# Reading the interface between a minibinder and a DUF4286 protein

The target, a DUF4286 family protein from Actinomycetes: MAKGILYVESRPNSPEEAAAFNSWYDQTHMKEMLGIDGIVSARRFAPVTGDGPFVAVYEIEAEDIAIVQARLGETTKAGGFSPPVGLSTDPPPTVRFYRDITAPAP

The starting minibinder, 90 residues long: SEEEEKKKVKKLKKEYLKAMPKIIKKMGIKANKDPKEKEKIIKEADKEFQKQASKILDEYTDSEEEVVKFYYLFMGYYAPFLDLVKKILN

A model of the two together, with the target as the first chain:
């Protein structure tokens, strides 16, 4: 069983669109992401100061992280995610997968 | 490589921007005063843009990881496309 995260940084187009962007993320996008088999939880973070992107962290548990990457890719290509609201392309979102390397507690 | 990824991002951005006017022309999107017809056209344009985005991703990505990385780039171009369609319909 492989464990890891999908780490996403993204920004609203403008301060005026931030509320709509966060509402779309929380009400629609995260629910659609959690519908992907192997994504077992999700959390979102705002910057402590008003500067910087919003962060989404998705916990992954699967036989192999590559299986979840494939499921996400398939859903993407099939048009399975709803249109975003207020999502900036400049800078584009940052998307990274990480493997859990935490040693088990004794 | 990082250089190859930057070239790919630039090319994907170009392809998404090229797809917008092609869809508008193909569908014959014009000013329309009927709210129900406008909503129908917006839904059809949405479907067509997602279809073109899927083709672009298939052509320009080498792995499922890249598809996920570039998916969020595609999502960002959806809002400008939808705004353009709405402006033309009004």
């Amino acid at each position: 069983m492989a464990k890891g995260i999908l780490y996403v940084e993204s920004r609203p187009n403008s301060p005026e669109e931030a509320a709509a962007f966060n509402s779309w993320y929380d009400q629609t996008h995260m629910k659609e992401m959690l519908g992907i088999d192997g994504i077992v939880s999700a959390r979102r973070f705002a910057p402590v100061t008003g500067d910087g992107p919003f962060v989404a962290v998705y916990e992954i548990e699967a036989e192999d992280i590559a299986i979840v990457q494939a499921r996400l890719g398939e859903t993407t290509k099939a048009g399975g995610f709803s249109p975003p609201v207020g999502l900036s392309t400049d800078p584009p979102p940052t998307v990274r997968f990480y493997r859990d390397i935490t040693a088990p507690a004794p | 490589s990082e250089e190859e990824e930057k070239k790919k991002v630039k090319k994907l951005k170009k392809e998404y921007l090229k797809a917008m006017p092609k869809i508008i022309k193909k569908m014959g999107i014009k000013a329309n005063k009927d709210p129900k017809e406008k909503e129908k056209i917006i839904k059809e344009a949405d479907k067509e843009f997602q279809k073109q985005a899927s083709k672009i991703l298939d052509e320009y990505t080498d792995s499922e990881e890249e598809v996920v990385k570039f998916y969020y780039l595609f999502m960002g171009y959806y809002a400008p496309f939808l705004d353009l369609v709405k402006k033309i319909l009004n």

The binder meets the site mainly through its third helix. That helix begins against a helical stretch of the target running from Gln69 to Lys77, crosses a largely nonpolar patch around target Val8, Trp24, His29 and Val95, and reaches the target loops bearing Pro83, Pro84 and Thr89.

All structures and binding outcomes here are computed, with each design judged by its predicted interface, and nothing is measured. Each trial makes replacements in the running best, which at first is the starting binder.

## Along the third helix

If you tried Lys69Arg + Leu73Val in the binder, what would you anticipate for binding?

Prediction: Essentially no change, so neither is kept. Arginine preserves the positive charge and rests against target Val95 as lysine does. Binder residue 73 only grazes the target loop around Thr89 and Pro92, whether it is leucine or valine.

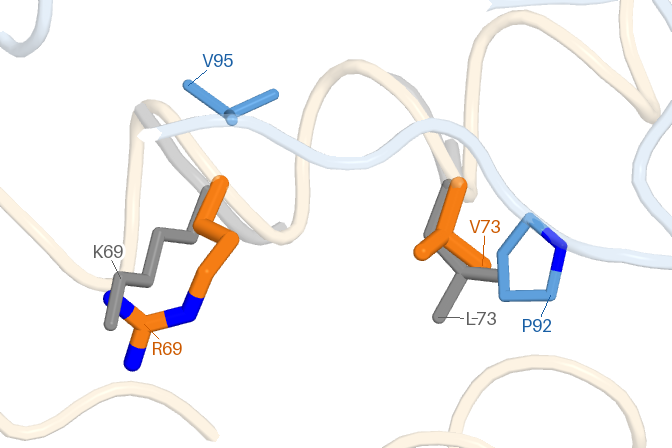
Lys69Arg + Leu73Val near target Pro92 and Val95, with old side chains in gray, new ones in orange and target residues in blue. In every panel, a dashed line is a polar contact in that particular model; the text counts only contacts that most of the models share.

Is Glu64Asp + Val67Ala something you would regret ordering?

Prediction: Not really; expected binding is about the same, and the running best stays. The shorter Asp64 still reaches target Gln69 and Ala70. Binder Val67 lies against target Gly73, Thr76 and Lys77, whereas alanine merely brushes Thr76 and Lys77, a loss this pair seems to tolerate.

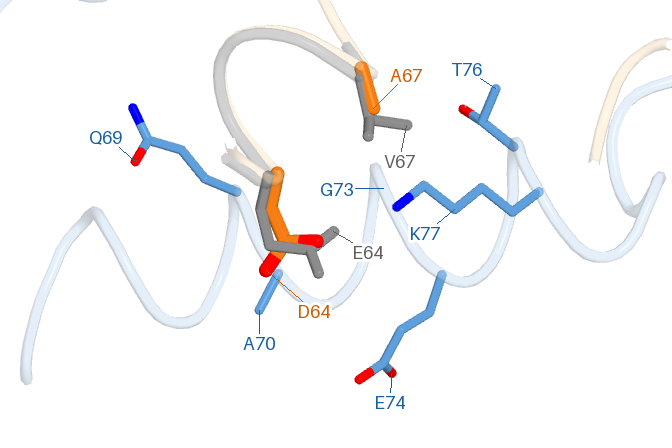
Glu64Asp + Val67Ala beside target Gln69, Ala70, Gly73, Thr76 and Lys77.

How does Glu65Asp + Tyr72Phe change binding?

Prediction: It erodes binding, and the pair is dropped. Beforehand, binder Glu65 touches target Gln69 and Phe97, while binder Tyr72 sits among target Val8, His29, Pro93 and Val95 and hydrogen-bonds to His29. Phenylalanine lacks the hydroxyl for that bond, but the variant cannot be placed reliably on the target, and either replacement could be responsible.

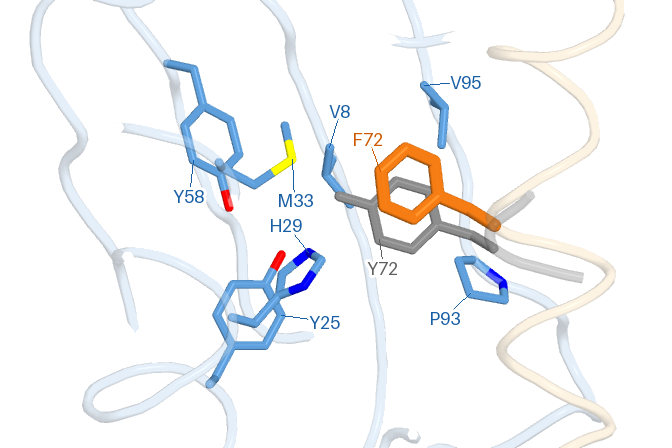
Tyr72Phe among target Val8, His29, Pro93 and Val95.

Would Glu65Asn + Val67Gln hurt how the binder sticks?

Prediction: Yes, it is expected to hurt, so the running best stands. The pair shortens and neutralizes binder residue 65 and puts a longer, polar side chain where valine meets the target helix. No dependable bound arrangement emerges. Both unfavorable pairs so far alter Glu65, which hints at a role for it without isolating one.

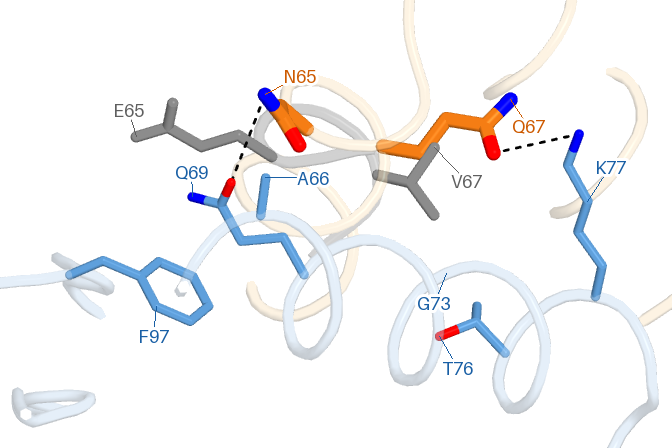
Glu65Asn + Val67Gln near target Gln69, Gly73, Thr76, Lys77 and Phe97.

If Leu57Ser + Tyr71Arg were made, would binding suffer?

Prediction: No, it would hold steady; neither is carried forward. Serine gives up binder Leu57's faint touch on target Thr76. Arg71 keeps tyrosine's contacts with target Thr76 and Phe81 but leaves His29. Binder Phe74 now meets target Thr76 while binder Val67 loses target Gly73 and Lys77, so gains and losses may cancel.

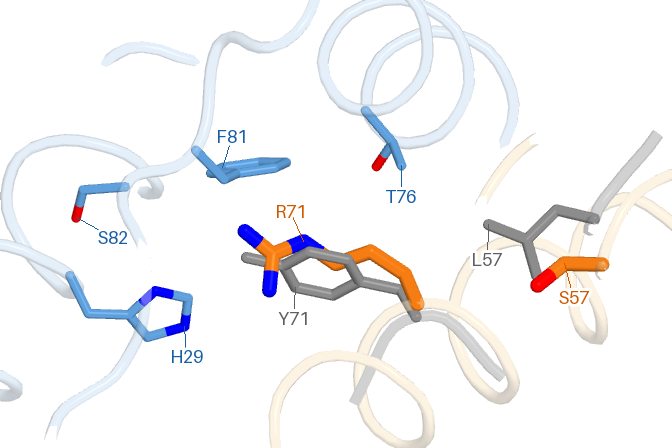
Leu57Ser + Tyr71Arg with target His29, Thr76 and Phe81.

What outcome would you anticipate from Glu64Gly?

Prediction: Essentially no change in binding, and the running best stays. Without a side chain, binder residue 64 loses target Ala70 and only skims Gln69; binder Tyr71 also slips off target His29. The glutamate's packing apparently contributes little.

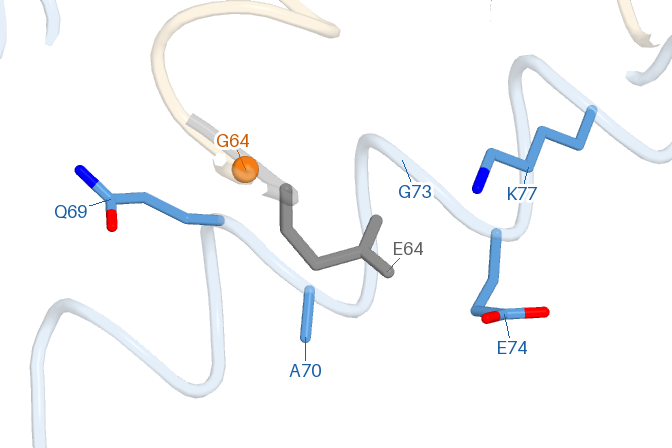
Glu64Gly facing target Gln69 and Ala70.

Would you regret ordering Glu64Asp + Tyr71Met?

Prediction: No, modelled binding improves greatly, and this becomes the running best. Asp64 keeps glutamate's contacts, while Met71 holds target Thr76 and Phe81 and releases His29. Elsewhere, binder Val9 reaches target Pro92, binder Lys13 hydrogen-bonds to the backbone of target Thr89, and binder Tyr72 gains target Leu87.

A flexible, nonpolar methionine may let the binder settle better than a rigid ring or a charged arginine does. Asp64's earlier appearance in a neutral pair points toward Met71, though this trial cannot separate them.

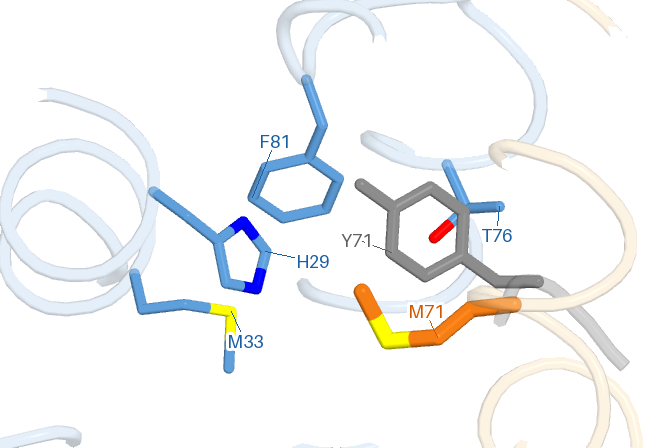
Tyr71Met beside target His29, Met33, Thr76 and Phe81.

## Facing the target's loops

Briefly, how does Tyr77Phe change binding?

Prediction: It leaves binding about as it is, so tyrosine stays. Binder Tyr77 leans on target Thr89, whereas phenylalanine finds no lasting partner. Binder Lys13 picks up packing against that threonine, which may compensate.

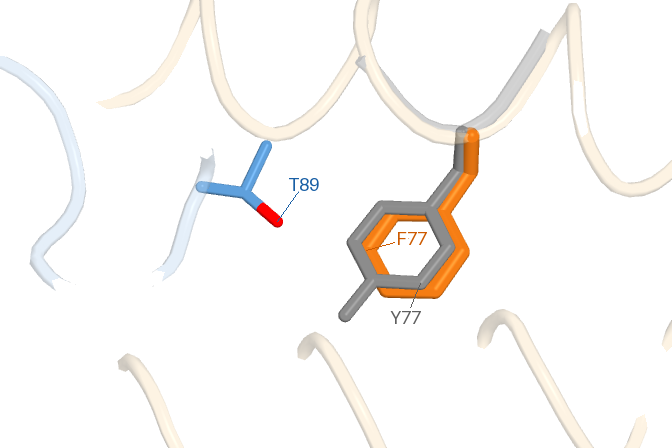
Tyr77Phe near target Thr89.

Would Gln50Val hurt the binder's hold on the target?

Prediction: No, it should help, and Val50 joins the running best. On the binder's second helix, glutamine hydrogen-bonds to the backbone of target Lys77 and Ala78. Valine forfeits those bonds but still sits against target Ala78 and Gly79. Polar groups must shed water to bond at an interface, so a nonpolar contact may be the better bargain here.

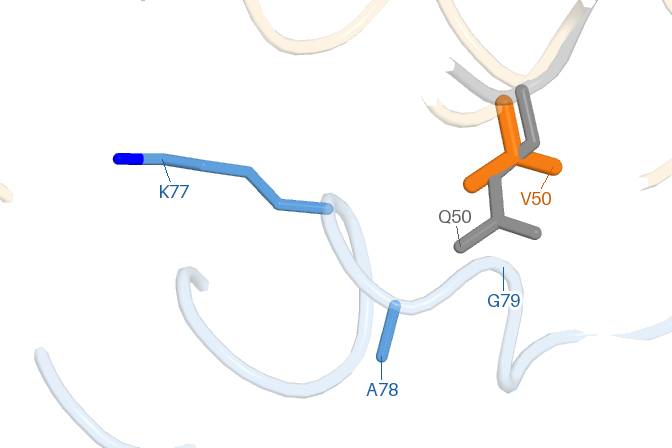
Gln50Val beside target Lys77, Ala78 and Gly79.

If Tyr78Arg were made, would binding suffer?

Prediction: No, it would improve, and Arg78 is carried forward. This third-helix residue keeps its contact with target Pro83 and adds a hydrogen bond to the backbone of target Phe81, while binder Tyr77 meets target Thr89. Arginine's long reach and hydrogen-bond donors plausibly suit a loop with exposed carbonyl oxygens.

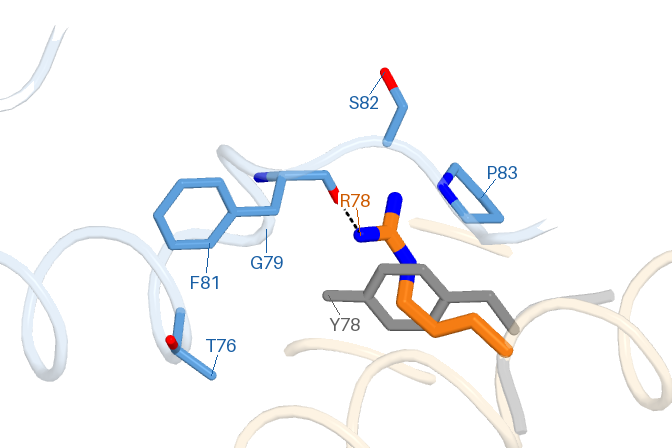
Tyr78Arg along target Gly79, Phe81, Ser82 and Pro83.

## The center of the interface

If you tried Tyr72Val, what would you expect for binding?

Prediction: A steep decline, so tyrosine stays. Valine retains target Pro93 and Val95 but loses Val8, Leu87 and His29, including the hydrogen bond. On the binder's first helix, Val9 loses target Pro92 and Lys13 loses its bond to target Thr89. The small side chain probably leaves the pocket underfilled and shifts the binder.

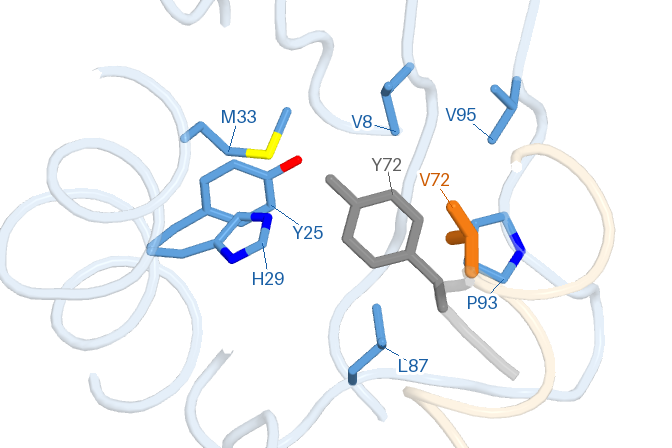
Tyr72Val among target Val8, His29, Leu87, Pro93 and Val95.

Is Met71Phe an order you would regret?

Prediction: Probably; computed binding gets much worse, and methionine stays. Phenylalanine adds target His29 and Met33 to the existing Thr76 and Phe81 contacts. However, binder Val67, Tyr72 and Met75 lose target Gly73, Leu87 and Trp24, respectively. A ring here, like the original tyrosine, may gain contacts for itself at its neighbors' expense.

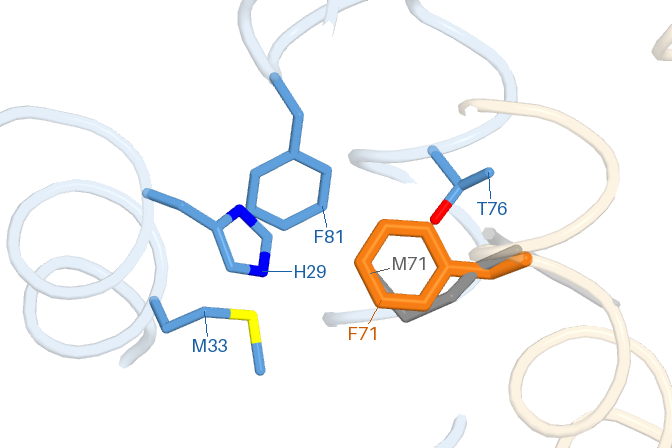
Met71Phe with target His29, Met33, Thr76 and Phe81.

In short, what does Leu73Met do to binding?

Prediction: It leaves binding much the same and is not kept. Binder residue 73 trades target Thr89 for Pro92, and binder Lys13 loses its bond to the Thr89 backbone. That bond alone therefore seems unlikely to be decisive.

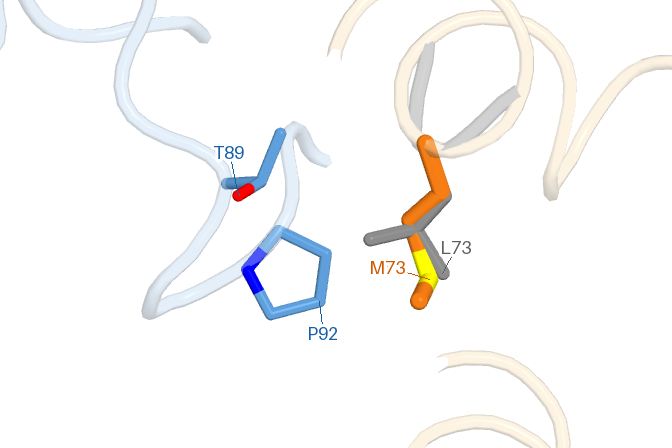
Leu73Met near target Thr89 and Pro92.

Would Val68Leu hurt how the binder sticks?

Prediction: Yes, it is expected to hurt, so valine stays. Both side chains touch target Gln69, Leu72 and Phe97, but with leucine, binder Glu65 loses target Gln69 and binder Val67 loses target Gly73. The extra bulk may prop this end of the helix away from the target.

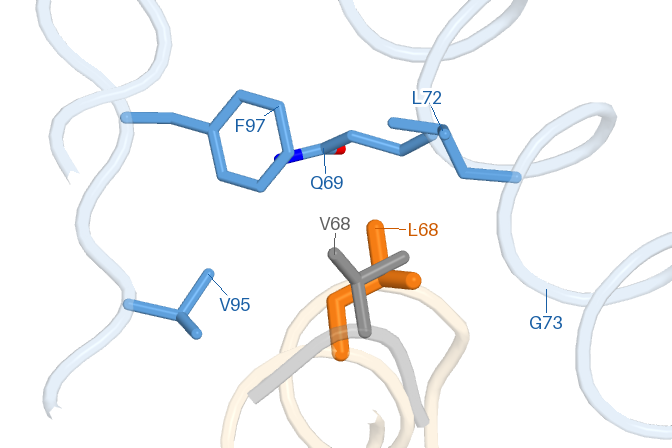
Val68Leu against target Gln69, Leu72, Gly73 and Phe97.

## The rim and beyond

If Val50Leu + Pro80Lys were made, would binding suffer?

Prediction: No, it would improve, and both enter the running best. Leu50 touches target Gly79 as valine does, and Lys80 reaches target Thr89 where proline had no stable contact. Binder Leu57 gains target Lys77 and binder Arg78 bonds to the backbone of target Gly79, although binder Val67 loses target Gly73. Removing a proline may also relax the third helix, but the credit belongs to the pair.

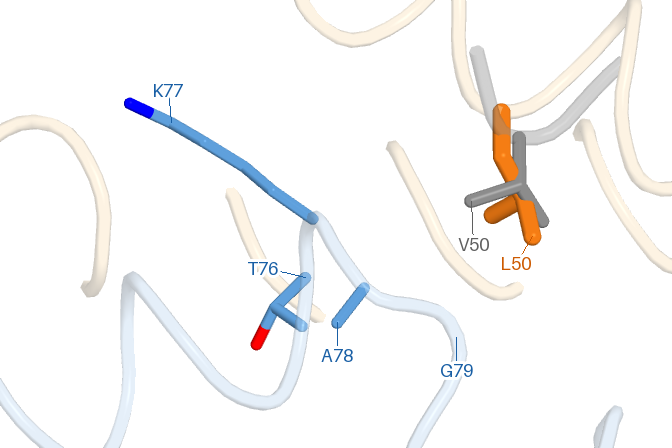
Val50Leu beside target Thr76, Lys77, Ala78 and Gly79.

What would you anticipate from Ala31Pro?

Prediction: Essentially no change in binding, so alanine stays. Residue 31 lies in a binder loop and makes no sustained contact with the target in either form. Binder Arg78 loses its bond to target Gly79, a shift that local contacts do not explain.

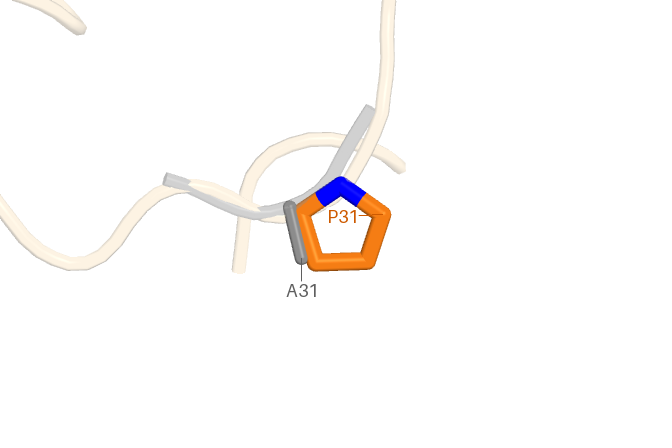
Ala31Pro, with no target residue close enough to be drawn.

## What this target wants

The overall best design carries Gln50Leu + Glu64Asp + Tyr71Met + Tyr78Arg + Pro80Lys. Its interface is modelled with confidence, and it is predicted to bind far better than the starting binder.

Its sequence: SEEEEKKKVKKLKKEYLKAMPKIIKKMGIKANKDPKEKEKIIKEADKEFLKQASKILDEYTDSDEEVVKFMYLFMGYRAKFLDLVKKILN

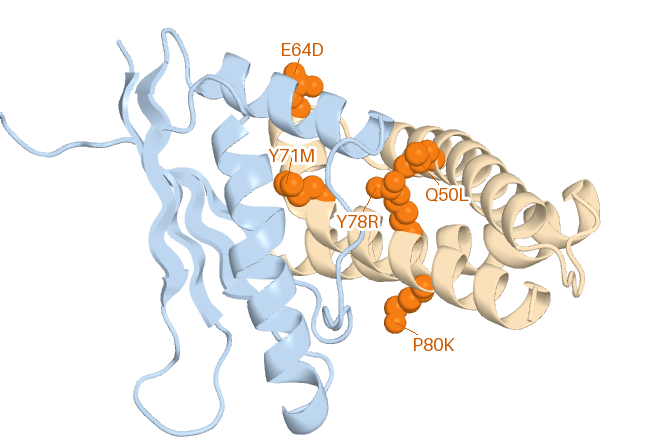
The whole final complex, with the target in pale blue, the binder in pale orange and side chains that differ from the start as orange spheres.

At the center, the predictions favor a close fit by the binder's third helix: compact Val68 against target Leu72 and Phe97, flexible, nonpolar Met71 against target Thr76 and Phe81, and large Tyr72 filling its pocket and bonding to target His29. Binder Met75 covers target Trp24 and Pro84, though no trial tests it.

Around the rim, they favor an aliphatic residue at binder position 50, beside target Gly79, and an arginine at 78 to bond with the target's loop backbone. Binder Lys80 is supported only together with Leu50. The best model also has salt bridges from binder Lys13 to target Asp90 and from binder Asp58 to target Lys77, both untested. Binder positions 31, 64, 69, 73 and 77 appear tolerant of the replacements tried.

In the binder, the predictions argue against an aromatic ring at 71, a small side chain at 72 and extra bulk at 68, and more tentatively against shortening Glu65. They favor side chains that fit while leaving their neighbors seated on the target.